# Mutating a minibinder against a MarR-type domain

The target is the HTH marR-type domain-containing protein from Acidihalobacter aeolianus.

Target sequence: MRLTPRQIRALSMLGKNPVSRATLDEHAGCSNSPALIAGLRRMGLALPCTMVPCRDRDGRKTHYGLYRATGDDRRKIAELLGDSE

Starting binder: SADELIDFLIDIVLFIIVKLAQLDDKSEVPEKAIQKFVKFLDGKSLEELKKVVIEVAKYVTRLGEESDKPEIKELAKEAKEILDEKIKKYLN

Backbone model:
Amino acid sequence: MRLTPRQIRALSMLGKNPVSRATLDEHAGCSNSPALIAGLRRMGLALPCTMVPCRDRDGRKTHYGLYRATGDDRRKIAELLGDSE
Amino acid sequence: SADELIDFLIDIVLFIIVKLAQLDDKSEVPEKAIQKFVKFLDGKSLEELKKVVIEVAKYVTRLGEESDKPEIKELAKEAKEILDEKIKKYLN
């Protein structure tokens, strides 16, 4: 399996901890994380997204999308990243 | 294994804090707080992680006892059942 640099960066982050969509866009070098995530899901990863309540700069209630790797996802990520070396 | 307990702790703590934030206007869940918690777990041994599971169970028990809101008491009960099952499996 061949991984793009964006996919490698995304998998490395998701393998470590949950990340928001905004964090993923910033560090994977992508302005469209939903498309990136869709590609990873086509590889068999679940990557559930949870809408997490928070407050914006003005104190208004809002939400952000938080992606996380399940236990099965983390095993697959380790295999994918190990194979890419 | 330590990795299994870390996965479990992330899942259960995220479940609790997101539900609390949905039920209580005073609660919020910054992304960096979640990442800080995960970083805290990543440095722990298996035995230390077992202790963290127990501490989360104690917190959930207090949450259920101290709240006067039925929906928070139900959350505490649900989380406690999950935690007790894990403690039984790993601490027998």

All structures here, and all verdicts on binding, come from computation rather than measurement.

## Round 1: L to W at position 14

The binder's L14, in helix 1, rests against target L66. Is it fair to claim that W is predicted to bind better than the template (the best design so far)?

No, predicted binding is far worse. No reliable binding arrangement emerges, perhaps because the indole is too bulky.

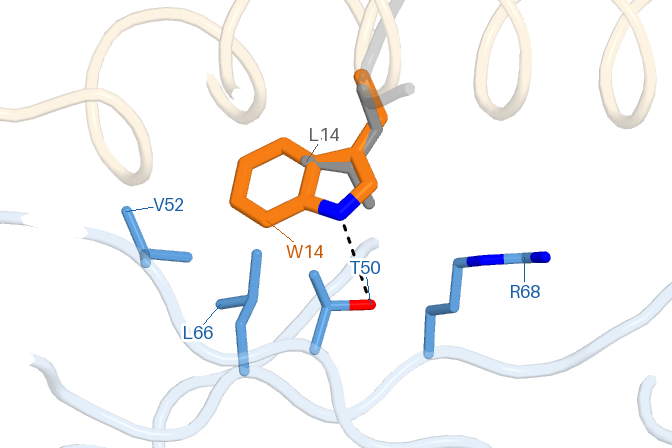
L to W at position 14 near target T50, V52, L66 and R68, with the old side chain gray, the new orange and target residues blue. Throughout, dashed lines are the polar contacts of just the one model drawn; the text follows the consensus of the predictions, so the two can differ.

## Round 2: I to R at position 6

The binder's I6, in helix 1, has no lasting target contact. Does R raise, lower or preserve predicted binding?

It raises it, and this becomes the template. R6 lies against target R74 despite their like charges, and binder D25 gains contact with target K61. Arginine's reach may add enough packing to outweigh repulsion.

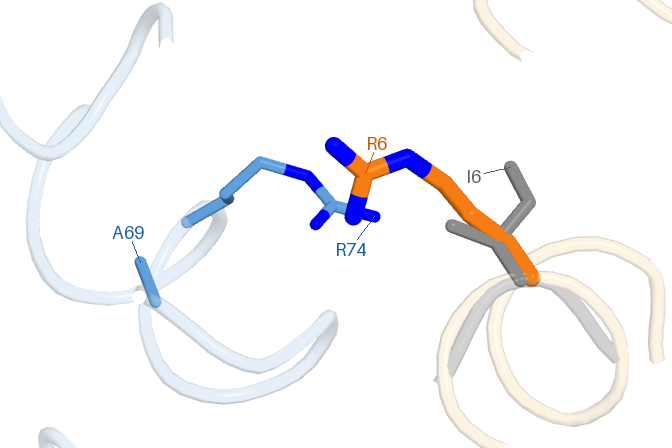
I to R at position 6 near target A69 and R74, with the old binder laid onto the new pose.

## Round 3: P to V at position 30, I to L at position 34

In binder helix 2, P30 grazes target Y64 and I34 meets target L66. Would you regret ordering this pair?

No, predicted binding improves, and both mutations join the template. V30 meets target V52 and L34 meets target P18. Binder L14 gains target T50, while binder Q22 and S27 replace V18 and A21 at target P53; binder D7 loses its salt bridge to target R74. Hydrophobic fit may improve, but neither mutation can be credited alone.

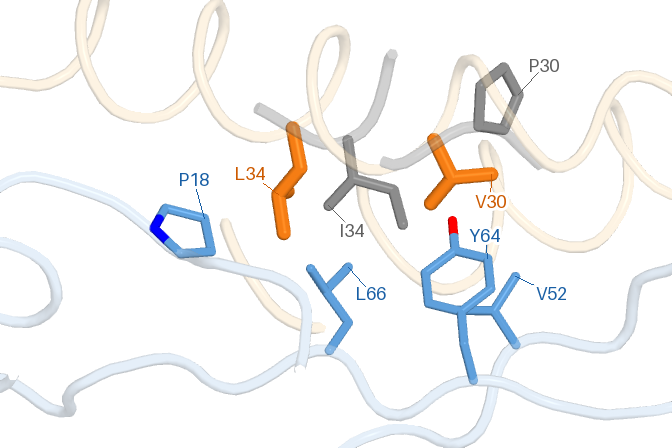
P to V at position 30 and I to L at position 34, near target P18, V52, Y64 and L66.

## Round 4: I to V at position 72

The binder's I72, in helix 4, makes no consistent target contact. How does V stack up against the template?

Roughly level in predicted binding, so the template stays. V72 also stays off the target, probably explaining the indifference.

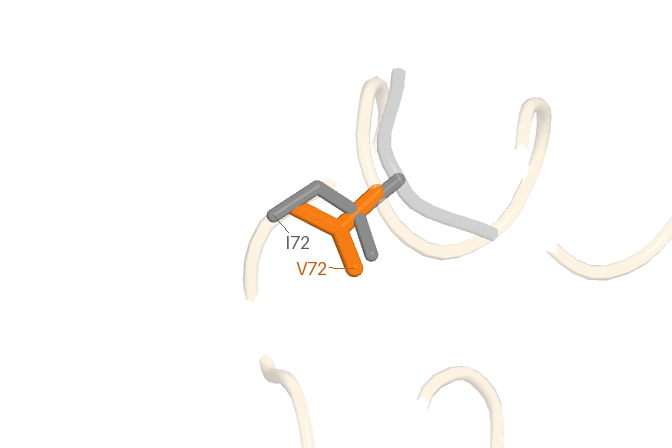
I to V at position 72, with no target residue close enough to draw.

## Round 5: Q to I at position 22, D to Y at position 25, L to F at position 34

The binder's Q22 touches target P53, its loop residue D25 brushes target R55, and its L34 meets target P18. The claim is that this variant binds better: agree or disagree?

Disagree; predicted binding is far worse, with no dependable docking. Crowding by the aromatic rings is plausible, but this round cannot separate the mutations.

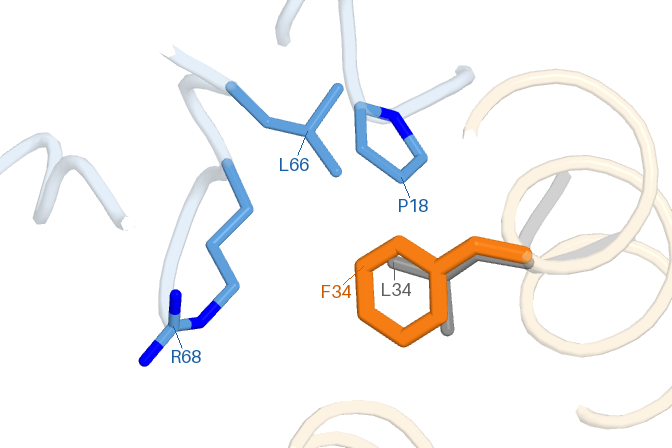
L to F at position 34 near target P18, L66 and R68.

## Round 6: E to T at position 31, L to E at position 34

The binder's E31 contacts target V19, S20 and L66 and hydrogen-bonds to S20 and T23; binder L34 meets target P18. Do these mutations raise, lower or preserve predicted binding?

They lower it sharply, leaving the binder's placement uncertain. Threonine may be too short for those hydrogen bonds, and glutamate may be too polar beside proline.

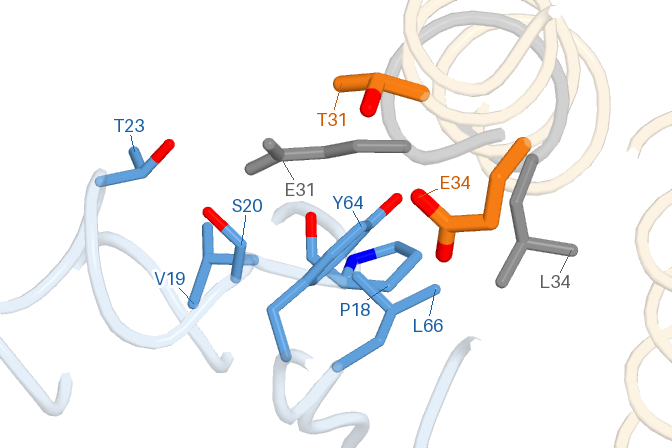
E to T at position 31 and L to E at position 34 near target P18, V19, S20, T23, Y64 and L66, with the variant laid onto the earlier pose.

## Round 7: L to F at position 34

The binder's L34 sits against target P18. Would you regret ordering F on its own?

Probably; predicted binding gets much worse. F34 touches target P18 and L66, but binder S27 loses its backbone hydrogen bond to target Y64. The ring may displace helix 2, and could suffice to explain round 5.

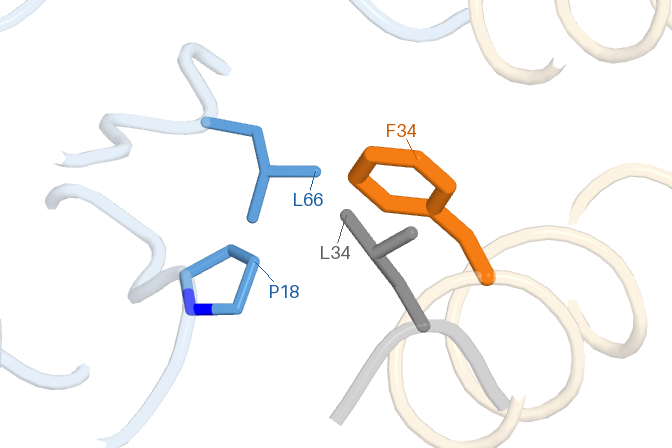
L to F at position 34 near target P18 and L66.

## Round 8: D to R at position 11, Q to K at position 22

In binder helix 1, D11 forms a salt bridge with target R68, and Q22 touches target P53. How does this variant compare with the template?

It falls far behind in predicted binding, without a convincing complex. Putting a positive charge opposite R68 is the likely cause, though K22 may contribute.

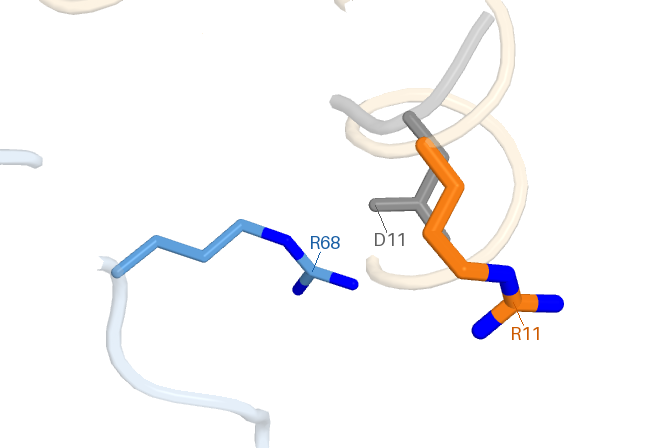
D to R at position 11 near target R68.

## Round 9: E to K at position 66

The binder's E66, in helix 3, has no regular target partner. Would you agree that K makes a better binder?

Disagree; predicted binding is about equal, and the template stays. K66 finds no partner either, so its charge probably matters little.

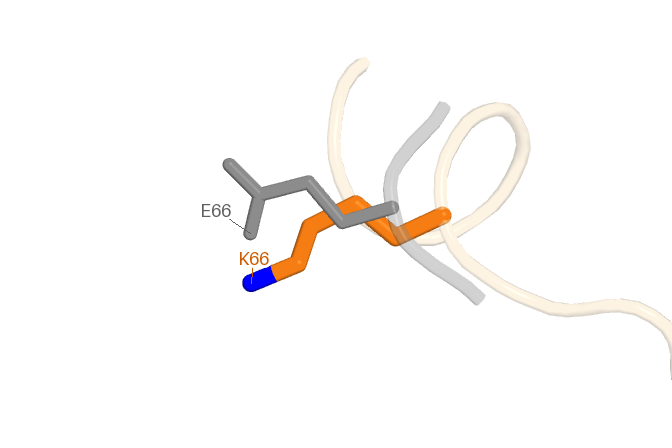
E to K at position 66, with no target residue close enough to draw.

## Round 10: D to N at position 3, E to R at position 31, L to F at position 34

The binder's D3 touches target G71 and forms a salt bridge with target R75. Binder E31 hydrogen-bonds to target S20 and T23, and binder L34 meets target P18. Does predicted binding rise, fall or hold?

It falls steeply, and no trustworthy arrangement appears. Removing both acids may break polar contacts, but F34 alone already brings a large predicted loss.

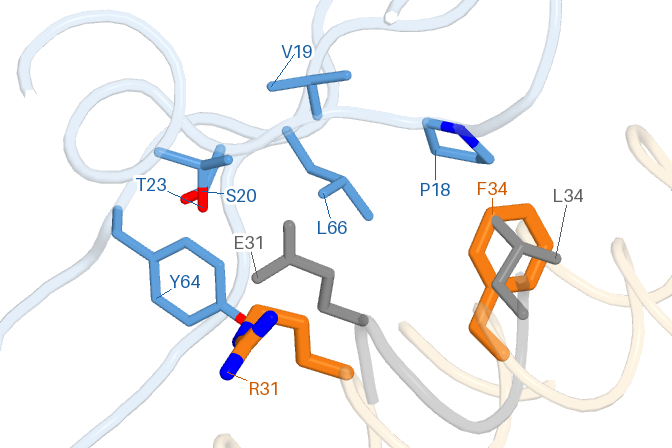
E to R at position 31 and L to F at position 34, near target P18, V19, S20, T23, Y64 and L66.

## Round 11: R to K at position 6, V to P at position 30

The binder's R6 lies along target R74, and its V30 against target V52. Is this an order you would regret?

Probably; predicted binding gets worse. K6 still meets R74, but P30 loses V52, and binder S27 loses target P53, C54 and Y64. Binder D7 regains its salt bridge to R74, and binder L14 regains target L66. The losses around helix 2 suggest proline is responsible, though it is not isolated.

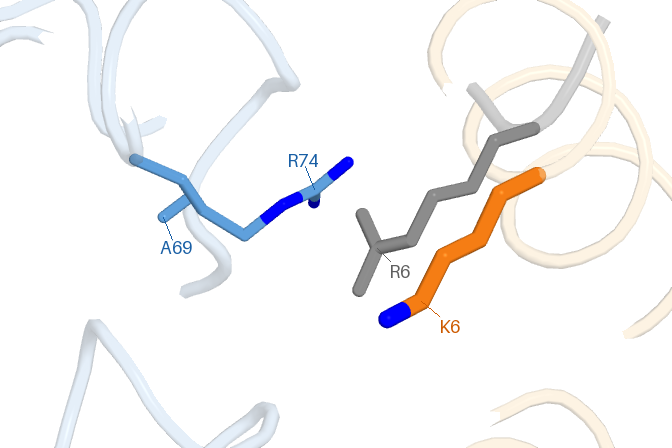
R to K at position 6 near target A69 and R74.

## Round 12: Q to D at position 35

The binder's Q35, in helix 2, nestles against target N17 and P18, hydrogen-bonding to N17 and the P18 backbone. Where does D rank against the template?

Far behind in predicted binding. D35 only skims both residues, probably because aspartate is shorter and lacks glutamine's hydrogen-bond donor.

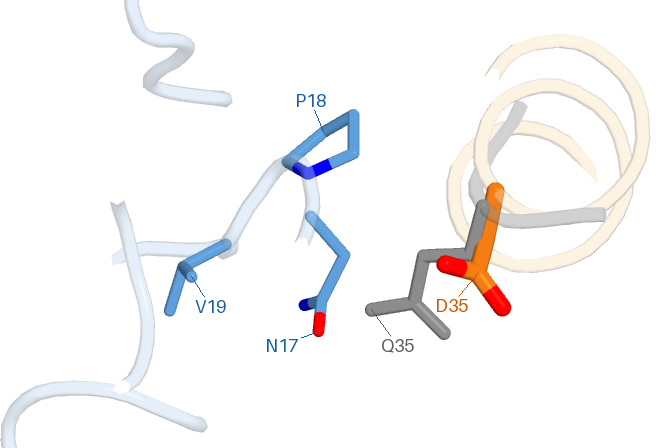
Q to D at position 35 near target N17, P18 and V19.

## Round 13: Q to A at position 22

The binder's Q22 leans on target P53. Agree or disagree that A binds better?

Disagree; predicted binding is about equal, so Q22 stays. Alanine loses the contact, suggesting it contributes little.

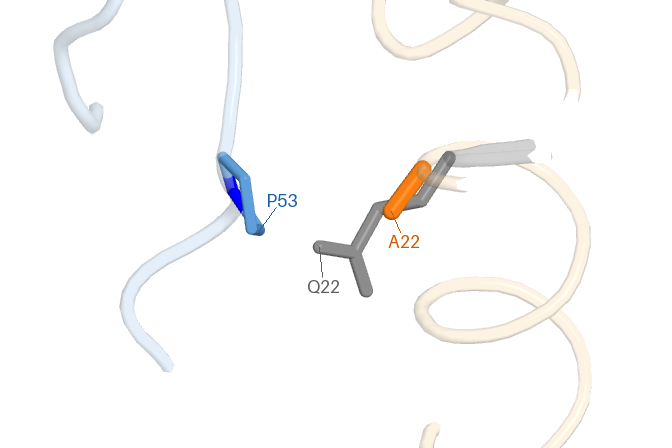
Q to A at position 22 near target P53.

## Round 14: R to K at position 6, V to L at position 18, Q to H at position 35

The binder's R6 meets target R74, its V18 grazes target V52 and P53, and its Q35 hydrogen-bonds to target N17 and P18. Is predicted binding raised, lowered or preserved?

It is greatly lowered, with no clear binding mode. Histidine may miss glutamine's hydrogen bonds, or leucine may crowd the target; the blame is unresolved.

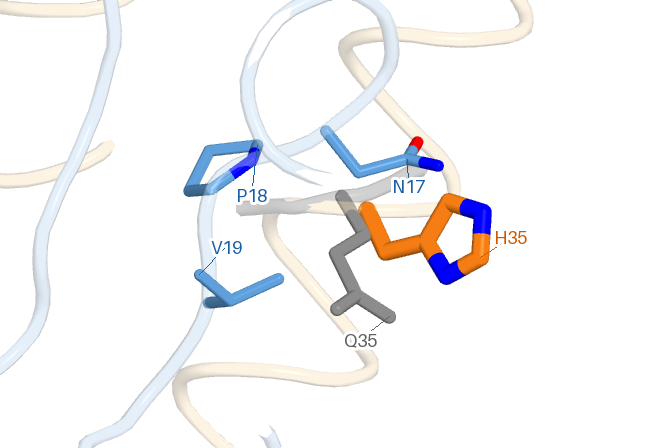
Q to H at position 35 near target N17, P18 and V19.

## Round 15: A to I at position 2, S to G at position 27, E to K at position 81

The binder's A2 and E81 lack steady target contacts. Its S27, in helix 2, touches target C54 and hydrogen-bonds to the target's P53 backbone and Y64. Would you regret this order?

No, predicted binding improves, and all three mutations enter the template. I2 and K81 stay off the target. G27 keeps only the backbone hydrogen bond to Y64, while binder D25 settles against target R55. Glycine may permit that adjustment, but no mutation is isolated.

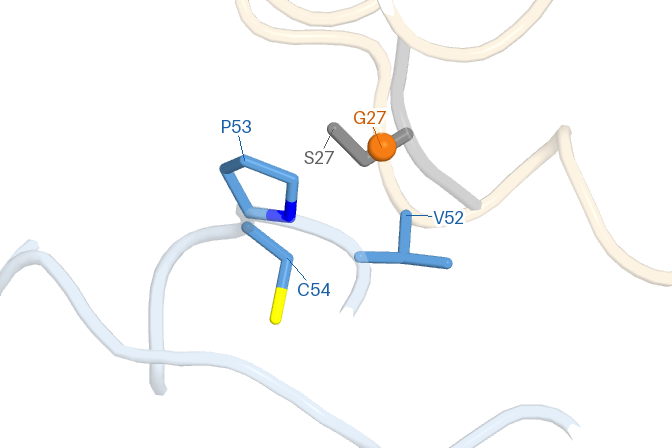
S to G at position 27 near target V52, P53 and C54.

## Round 16: L to V at position 14, V to R at position 18, E to N at position 31

The binder's L14 contacts target T50 and R68, its V18 brushes target T50, V52 and P53, and its E31 hydrogen-bonds to target S20 and T23. How does this variant stack up?

Far behind the template in predicted binding, with no credible placement. V14 and N31 may fall short of their partners, or R18 may not suit its largely nonpolar neighbors.

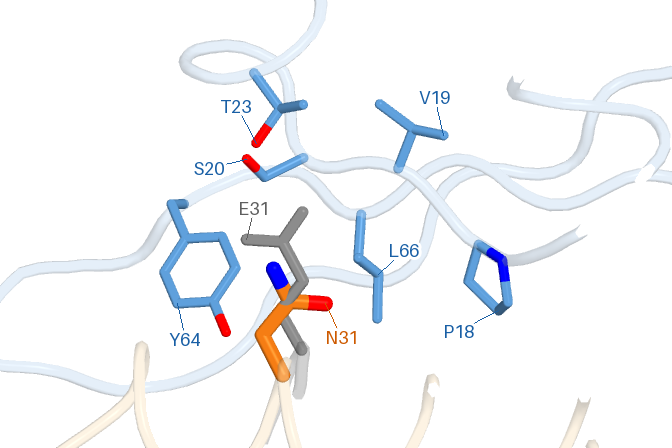
E to N at position 31 near target P18, V19, S20, T23, Y64 and L66.

## What this target wants

The best design carries the mutations of rounds 2, 3 and 15 and is predicted to bind far better than the start.

Final binder: SIDELRDFLIDIVLFIIVKLAQLDDKGEVVEKALQKFVKFLDGKSLEELKKVVIEVAKYVTRLGEESDKPEIKELAKEAKKILDEKIKKYLN

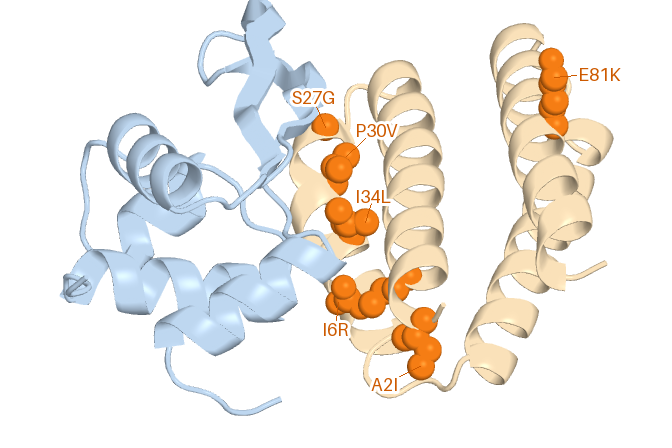
The final complex, with the target pale blue, the binder pale orange and side chains that differ from the start as orange spheres.

The predictions favor medium aliphatic side chains on the binder: L14 against target T50 and R68, V30 against V52, and L34 and V38 against P18. They favor binder Q35 for hydrogen bonds to target N17 and P18, and, less directly, E31 for target S20 and T23; every replacement of E31 fares badly, but always alongside other mutations.

Binder acids D3, D11 and D25 pair with target R75, R68 and R55, respectively, yet binder R6 is favored beside target R74. Binder G27 hydrogen-bonds through its backbone to target Y64.

The predictions argue against W14, F34 and D35 in the binder and, more tentatively, R11 and P30. The single mutations tried at binder positions 22, 66 and 72 make little predicted difference.